# Mutating a nanobody against a DUF2917 domain-containing protein from Roseateles

Target sequence: MDSTITRTEITALPGSQRQQLELPASAASQLLKLRPGQRLLVQVSQGCLWLTRDGHLDDIFLPRGAQLQLQQAGNYRLGAFGPADAAVITSAL

Starting nanobody: QVQLQESGGGLVQAGGSLRLSCAASGSSVSRYMTTWYRQAPGKQREWVATMLRSGTTLYASSVEGRFTLSRDNAKNTVYLQMNSLKPEDTAVYYCNLLSFSSDYWGQGTQVTVSS

Backbone model:
């Protein structure tokens, strides 16, 4: 939900407008690069998303059902927060 | 072990207000990300609002501007102030406390909004 967190876009996944990304609680974070001009909607379908942007100190945590629009270029690391696996759906905007 | 108790639900007319409480014992509520979810009969559970450990609040678009989270550390309680209630807000409301290692749920409190 909260559109005030919409700060960044995740590049992803070439050739796909919508993709699901699994984020196991036991795994290292996954790297996602967002290029200038790209915008991505990230929707949390399972668990809680822990998202960071390289070079920035603020971590973003999104519970299941929340979403975030990513609009700023950069390198992002996505992982699960808490004991359960997380999953997100990414959509090109 | 953390125990949660939701309270403050009830029957209210449309346009009215209720304040829900999520009271914790066994650990400080400020150590957790606190989330309210709701579930109406026959529907999937829906995210409502979240308070991060920093105190930052997030709201679903359907409730933004009408609902407000707050925290009282002395009472070890997170509150959801619900204003301008609508019949579509009718649901059982659940409180969830999440940390890096733990995930606790309350039993729910019923909110019923009549037209």
């Amino acid at each position: 939900m909260d559109s005030t967190i919409t700060r960044t876009e995740i590049t992803a996944l070439p050739g796909s407008q919508r993709q699901q990304l699994e984020l196991p609680a036991s795994a290292a974070s996954q790297l996602l690069k967002l290029r200038p001009g790209q915008r991505l909607l990230v929707q949390v379908s399972q668990g809680c998303l822990w998202l960071t942007r390289d070079g920035h100190l603020d971590d973003i945590f999104l519970p299941r059902g929340a979403q975030l629009q990513l609009q700023q270029a950069g390198n992002y690391r996505l992982g699960a927060f808490g004991p359960a696996d997380a999953a997100v759906i990414t959509s090109a905007l | 072990q953390v125990q949660l108790q939701e309270s403050g639900g009830g029957l209210v007319q449309a346009g009215g207000s209720l304040r829900l409480s999520c009271a914790a014992s066994g650990s400080s509520v400020s150590r957790y990300m606190t989330t309210w979810y709701r579930q109406a009969p026959g529907k999937q559970r829906e995210w409502v609002a979240t308070m991060l450990r920093s105190g930052t609040t997030l709201y679903a678009s359907s409730v933004e501007g009408r609902f407000t989270l707050s925290r009282d550390n002395a009472k070890n309680t997170v509150y959801l102030q619900m204003n301008s209630l609508k019949p579509e807000d009718t649901a059982v409301y659940y409180c969830n406390l999440l940390s890096f290692s733990s995930d606790y749920w309350g039993q729910g409190t019923q909110v019923t909004v009549s037209s």

All structures and binding effects described here were computed, and nothing was measured in a lab.

## L52M, R53Q and F100W

The first variant combined L to M at position 52, R to Q at position 53 and F to W at position 100, numbering sequentially along the chain. It was superior by the score to the starting design. Positions 52 and 53 are in CDR2, and 100 is in CDR3. L52 had only grazed the target's F61, whereas M52 packed against it. R53 had packed on the target's F81, and Q53 kept just a light touch there. F100 had brushed the target's F81, G82 and P83, while W100 packed on its W50, F61 and F81. A likely reason is that tryptophan's larger aromatic surface suits this aromatic patch, though the three mutations were not separated. All three entered the working design.

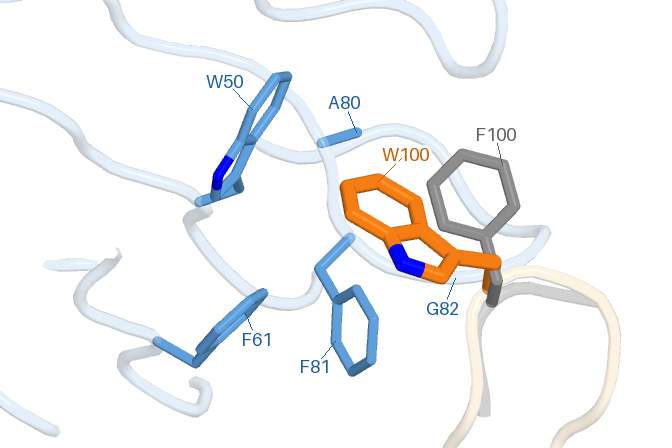
F100W in close-up, with the old side chain in gray, the new one in orange and target residues W50, F61, A80, F81 and G82 in blue. Only one of the repeated predictions is pictured each time, with dashes for its possible hydrogen bonds; some don't hold up in repeat predictions, and the text doesn't count them.

## L58M and S99P

The next variant paired L to M at position 58 with S to P at position 99, and was predicted to bind far more weakly than the working design. L58, in CDR2, had lightly touched the target's L62. S99, in CDR3, had done the same with F81, G82 and P83. The variant's complex could not be modelled with confidence, so its new contacts can't be read. Proline restricts the backbone, which may have disturbed the CDR3 loop, but L58M could also have contributed. The working design stayed as it was.

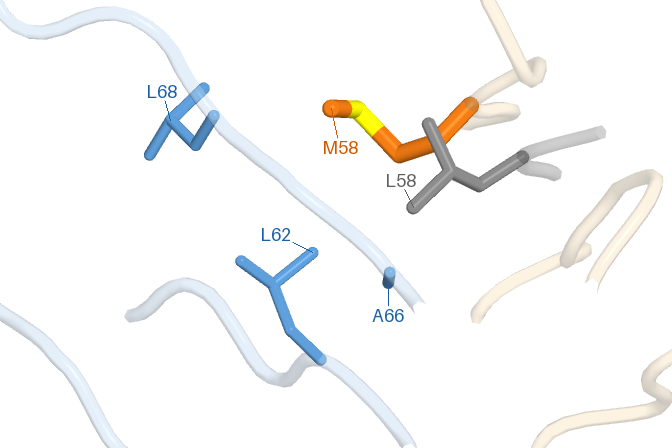
L58M in close-up, with target residues L62, A66 and L68.

## T35I, L98Y and S102P

This variant carried T to I at position 35, L to Y at position 98 and S to P at position 102. The mutations together were expected to hurt binding badly. In the working design, T35 in CDR1 lightly touched the target's P63, and S102 in CDR3 lightly touched P83. L98, also in CDR3, had the more substantial role, packing on C48 and F81. No reliable placement came out for the variant. Tyrosine is bulkier than leucine and carries a polar hydroxyl, so it may have fitted that nonpolar spot poorly, though the other two changes remain possible causes. None of the three was kept.

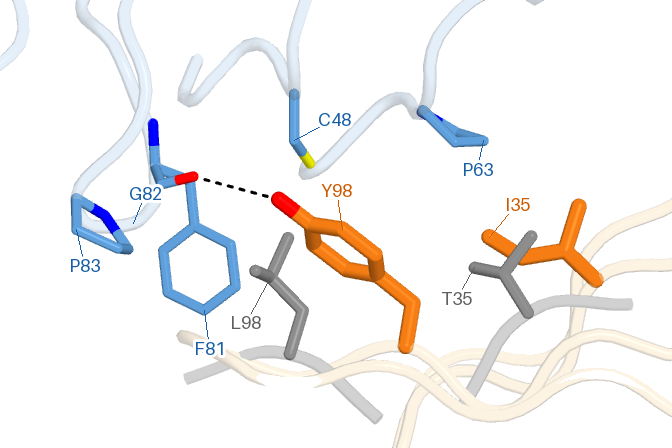
L98Y and T35I in close-up, with target residues C48, P63, F81, G82 and P83.

## L98A and S99F

Here L to A at position 98 came with S to F at position 99, and the variant was much inferior by the score. L98 had packed on the target's C48 and F81, with S99 next to it making light contact with F81, G82 and P83. The model gave no trustworthy interface for the pair. Alanine is much smaller than leucine, so lost nonpolar contact is a reasonable inference, but the added phenylalanine was not tested separately. The working design was unchanged.

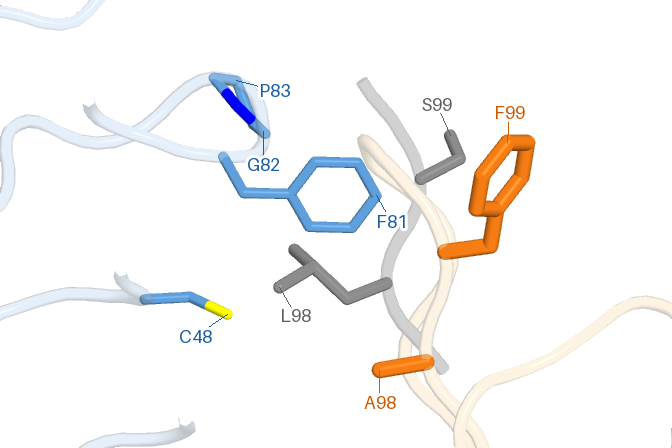
L98A and S99F in close-up, with target residues C48, F81, G82 and P83.

## L98S, W100L and S102Q

With L to S at position 98, W to L at position 100 and S to Q at position 102, the variant was predicted to bind much more weakly. This touched two main CDR3 contacts at once: L98 on the target's C48 and F81, and W100 on W50, F61 and F81. S102 had only skimmed P83. The new side chains could not be positioned confidently. Serine is small and polar and leucine lacks an aromatic ring, so both swaps plausibly cost favorable surface, in shares that can't be told apart. W100 and its neighbors stayed in place.

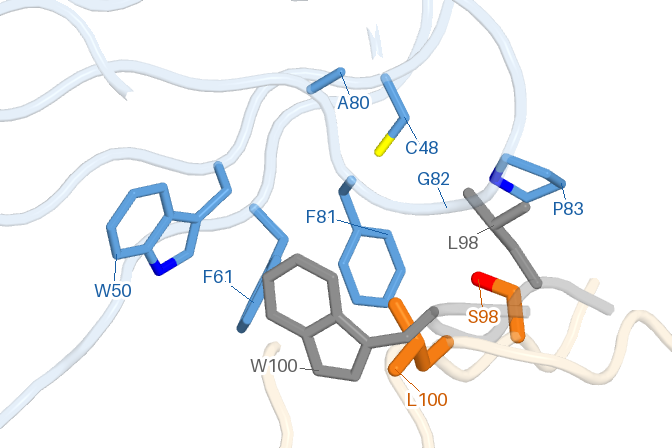
W100L and L98S in close-up, with target residues C48, W50, F61, A80, F81, G82 and P83.

## M52I and W100Y

M to I at position 52 and W to Y at position 100 made up this variant, and its modelled interface deteriorated. In CDR2, I52 still packed on the target's F61, as M52 had. In CDR3 the change was clearer: W100 had packed on W50, F61 and F81, while Y100 only brushed F81, G82 and P83. Tyrosine's smaller aromatic surface is a plausible reason, although M52I may have played some part. The working design kept M52 and W100.

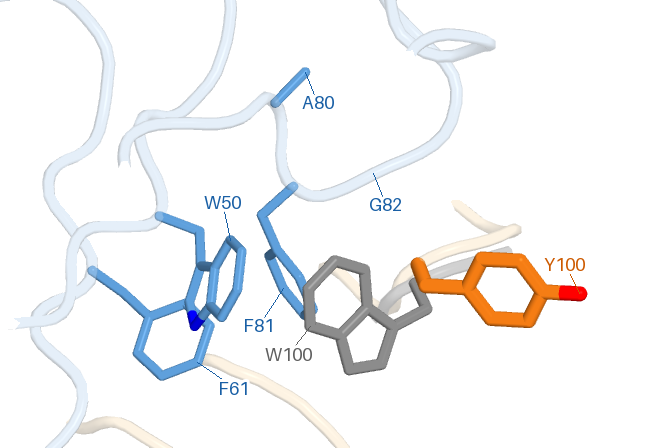
W100Y in close-up, with target residues W50, F61, A80, F81 and G82.

## S99Y and S101H

This variant placed S to Y at position 99 and S to H at position 101, both in CDR3, and it was inferior by the score. Y99 packed on the target's F81 and H101 on its P83, where both serines had made only light contact. The binder's Y37 also gained a side-chain hydrogen bond to the backbone of the target's R64. Against that, L98 lost its packing on F81, W100 lost W50 and W47 lost P63. The larger side chains may have gained contact at the expense of their neighbors. Both serines were retained.

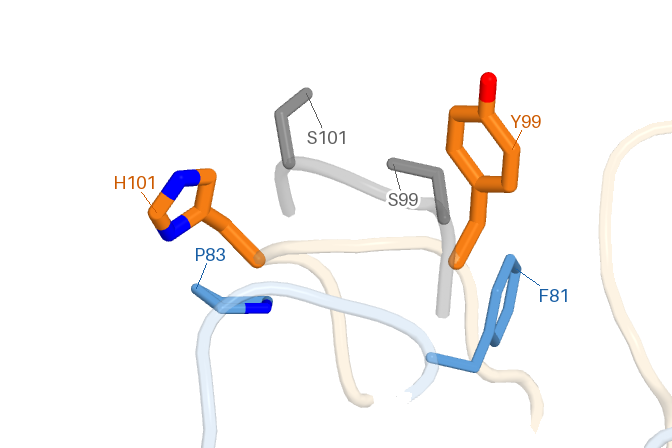
S99Y and S101H in close-up, with target residues F81 and P83.

## M33L and S101E

M to L at position 33 and S to E at position 101 were tried together, and the pair was predicted to strengthen binding. M33, in CDR1, had packed on the target's C48, F61, P63 and F81, whereas L33 packed only on F61 and F81. In CDR3, E101 touched P83 as lightly as S101 had. M52 gained packing on I60, but W100 lost F61 and D103 lost P83. The contacts don't explain the improvement, and neither mutation can claim it alone. The working design now carried L33 and E101.

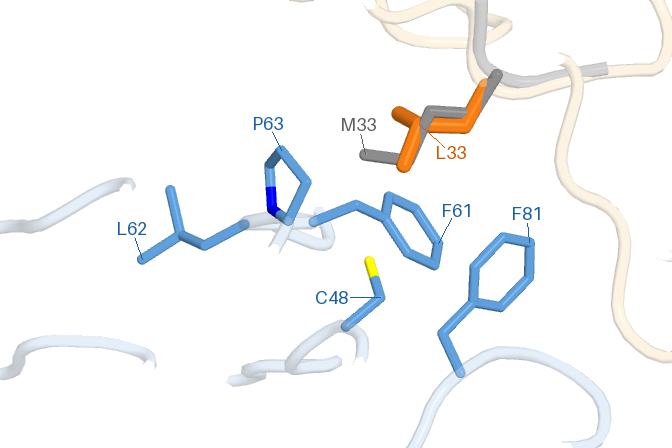
M33L in close-up, with target residues C48, F61, L62, P63 and F81.

## Q53R and S99Y

Q to R at position 53 restored the starting residue, alongside S to Y at position 99. Predicted binding was about the same as the working design's. In CDR2, Q53 had lightly touched the target's F61 and F81, while R53 held no steady contact. In CDR3, Y99 packed on F81, and W100 added packing on G82 and P83. The gains around Y99 may have offset the loss at position 53, but the pair doesn't settle that. With no improvement, Q53 and S99 stayed.

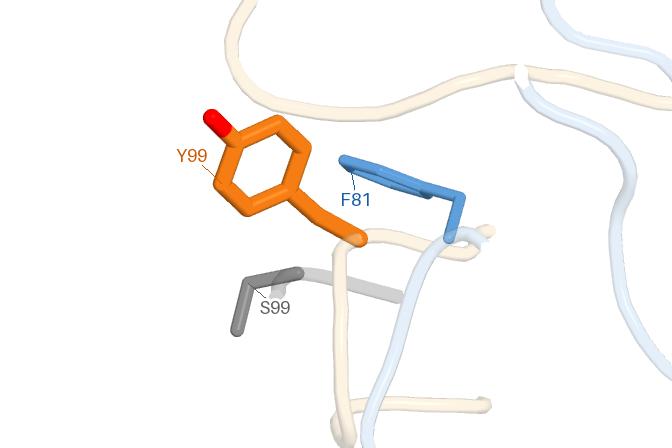
S99Y in close-up, with target residue F81.

## L33M, L58Y and S102T

Combining L to M at position 33, L to Y at position 58 and S to T at position 102 was expected to hurt binding severely. M33 regained packing on the target's C48 and P63 while keeping F61 and F81. Y58 lost the light contact with L62 that L58 had made, and T102 brushed P83 just as S102 had. Elsewhere, T50 lost its packing on P63 and M52 lost I60, although W100 regained F61 and D103 regained P83. These mixed contacts don't account for so large a drop. None of the changes was adopted.

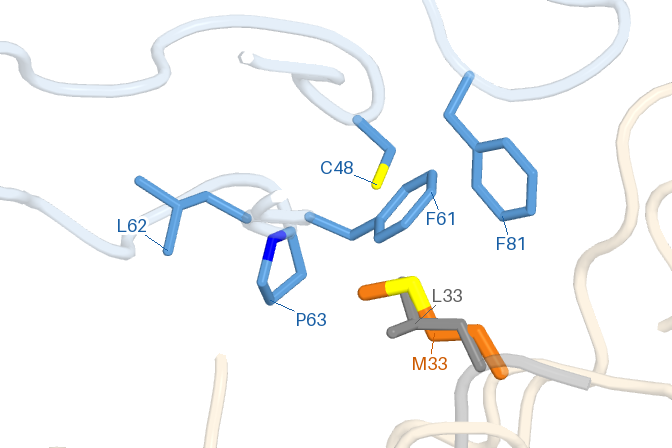
L33M in close-up, with target residues C48, F61, L62, P63 and F81.

## L33Q and M52A

L to Q at position 33 and M to A at position 52 gave a variant that was far inferior by the score. L33 had packed on the target's F61 and F81, and M52 on I60 and F61, so both altered residues faced nonpolar surface. The complex could not be placed with confidence. Glutamine is polar and alanine is small, which probably suited that surface poorly, though the two effects weren't separated. L33 and M52 remained.

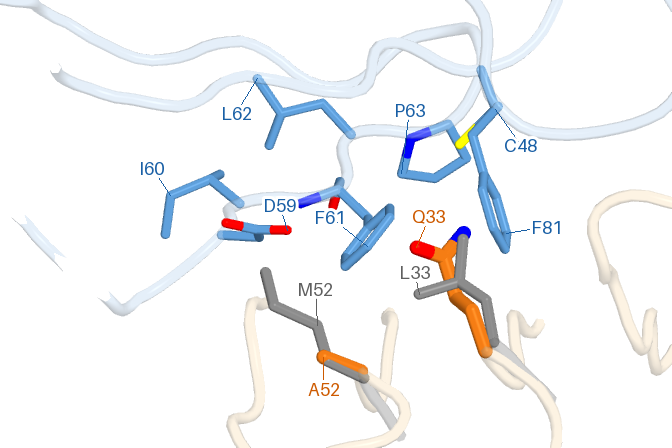
L33Q and M52A in close-up, with the variant laid onto the earlier design's pose and target residues C48, D59, I60, F61, L62, P63 and F81 shown.

## V29I and T50V

For V to I at position 29 and T to V at position 50, the modelled interface improved on the working design. Position 29, in CDR1, had no steady target contact before or after. In CDR2, V50 packed on the target's P63, as T50 had. The framework residue R45 was also no longer close to the target's like-charged R64. Valine's fully nonpolar side chain may suit proline better than threonine's, but V29I could have contributed indirectly. Both mutations were carried forward.

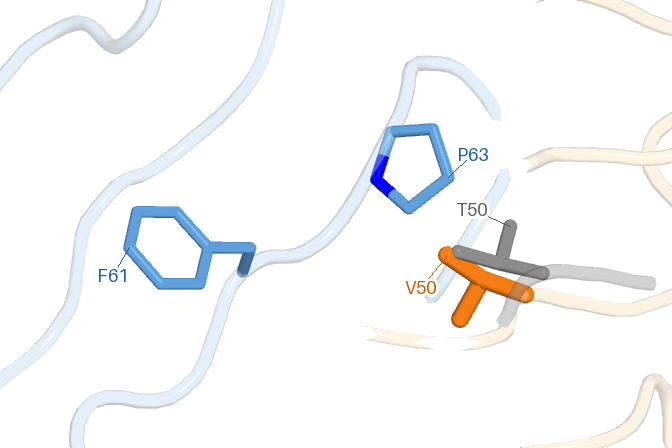
T50V in close-up, with target residues F61 and P63.

## L33M and L58F

When L to M at position 33 was joined by L to F at position 58, the variant was predicted to bind more weakly. M33 packed on the target's C48, F61, L62, P63 and F81, a broader set than L33's F61 and F81. F58 packed on L62, which L58 had only grazed. The listed contacts increased, so they don't explain the poorer result. Both leucines stayed in the working design.

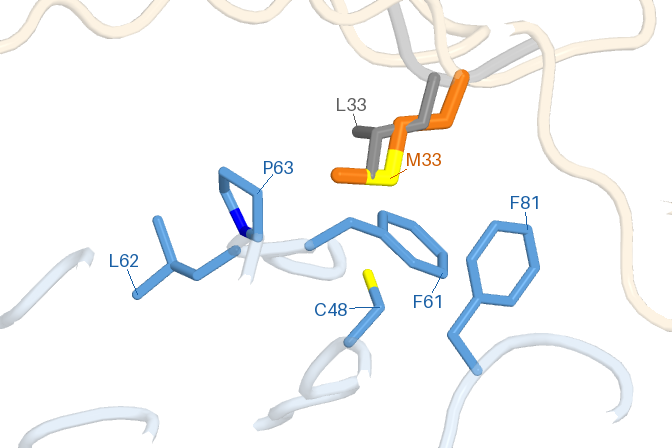
L33M in close-up, with target residues C48, F61, L62, P63 and F81.

## S99M and S102L

S to M at position 99 and S to L at position 102 put two larger nonpolar residues in CDR3, and together they were expected to hurt binding. M99 still only touched the target's F81, G82 and P83 lightly, and L102 did no more with P83 than S102 had. The extra nonpolar bulk apparently bought no firmer contact, but that alone doesn't explain the decline. The serines were kept.

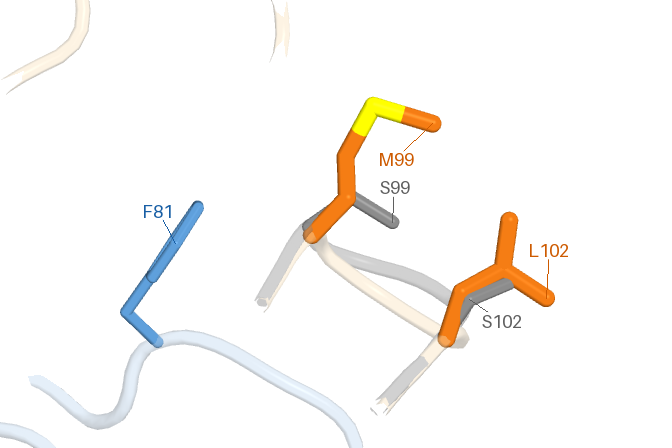
S99M and S102L in close-up, with target residue F81.

## V50T and L98G

This variant returned V to T at position 50 and changed L to G at position 98, and its modelled interface deteriorated sharply. T50 still packed on the target's P63. L98 had packed on C48, F81 and G82, whereas G98 barely reached F81. W100 did gain packing on F61. Glycine has no side chain to fill leucine's place, a likely reason for much of the loss, though V50T may have added to it. V50 and L98 stayed.

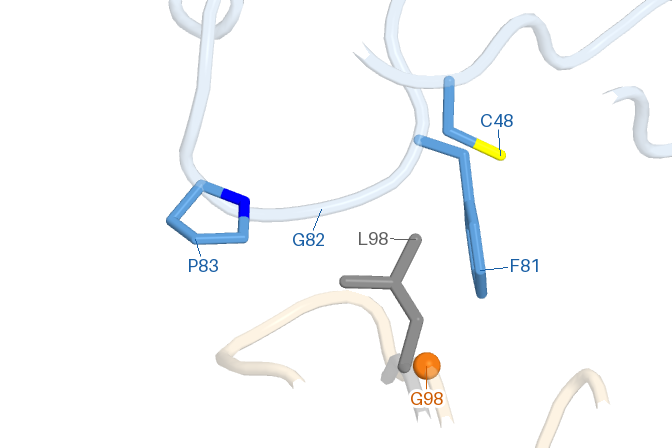
L98G in close-up, with target residues C48, F81, G82 and P83.

## L98D and S102G

L to D at position 98 was paired with S to G at position 102, and predicted binding was much weaker. L98 had packed on the target's C48, F81 and G82, while S102 had merely touched P83. No dependable pose emerged. Placing aspartate's negative charge against a largely nonpolar patch is a plausible cause, with some role for S102G not excluded. The working design was left alone.

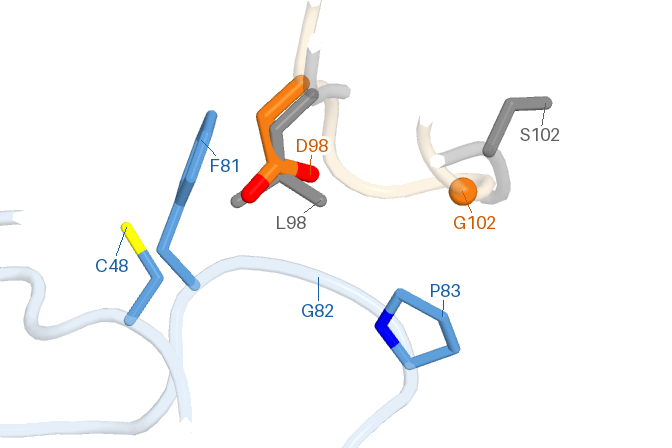
L98D and S102G in close-up, with target residues C48, F81, G82 and P83.

## M52I, L98E and W100D

The last variant combined M to I at position 52, L to E at position 98 and W to D at position 100, and was far inferior by the score. The working design's M52 packed on the target's I60 and F61, L98 on C48, F81 and G82, and W100 on W50 and F81. The new complex could not be modelled confidently. Two acidic residues replacing nonpolar ones probably suited this surface badly, but the combination can't assign shares. None of these changes was kept.

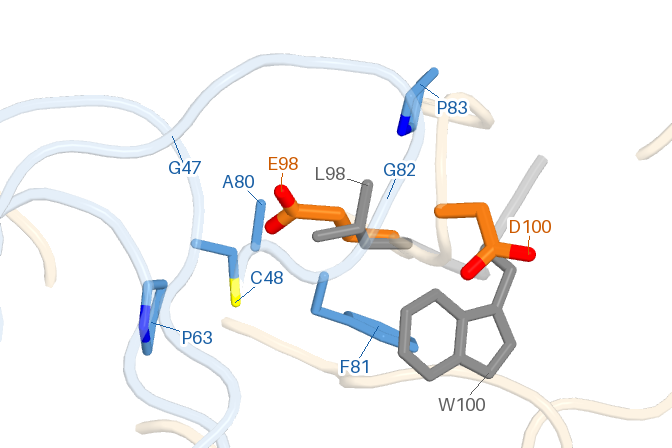
W100D and L98E in close-up, with the variant laid onto the earlier design's pose and target residues G47, C48, P63, A80, F81, G82 and P83 shown.

## The final design

The best design overall was the one completed by V29I and T50V, which also carried M33L, L52M, R53Q, F100W and S101E. It was predicted to bind far more tightly than the starting nanobody.

Final sequence: QVQLQESGGGLVQAGGSLRLSCAASGSSISRYLTTWYRQAPGKQREWVAVMMQSGTTLYASSVEGRFTLSRDNAKNTVYLQMNSLKPEDTAVYYCNLLSWESDYWGQGTQVTVSS

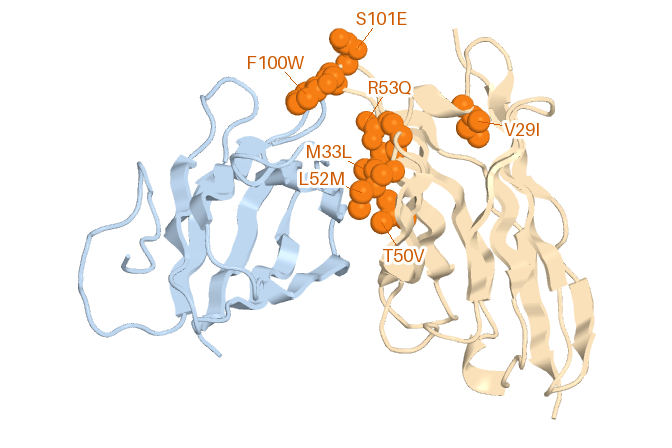
The whole final complex, with the target in pale blue, the binder in pale orange and side chains that differ from the start as orange spheres.

## What this target wants from a binder

The predictions favor a nonpolar binding surface centered on the target's F61, P63 and F81. Position 98 gave the most consistent signal: leucine packed on C48, F81 and G82, and every variant replacing it, with Y, A, S, G, D or E, was much worse. Each had other mutations too, so the pattern is strong but not isolated. Keep a leucine there, and avoid small, polar or charged substitutes.

At position 100, tryptophan is favored for packing on W50 and F81. Variants with Y, L or D there all fared worse, again in company. Position 52 favors methionine against I60 and F61. Isoleucine and alanine appeared only in losing combinations, so the case against them is weaker.

Leucine at 33 and valine at 50 belong to the best design, and variants reversing either one did worse, though never with that reversal alone. V50, T35 and W47 all pack on P63, while Y37 adds a side-chain hydrogen bond to the backbone of R64. Leucine at 58 is also worth keeping, since M, Y and F all came with losses.

More contact was not always better. Larger residues at 99 never improved the prediction, although tyrosine there was tolerated alongside Q53R. Proline at 99 or 102 appeared only in much worse variants, so it is best avoided in this loop unless tested alone.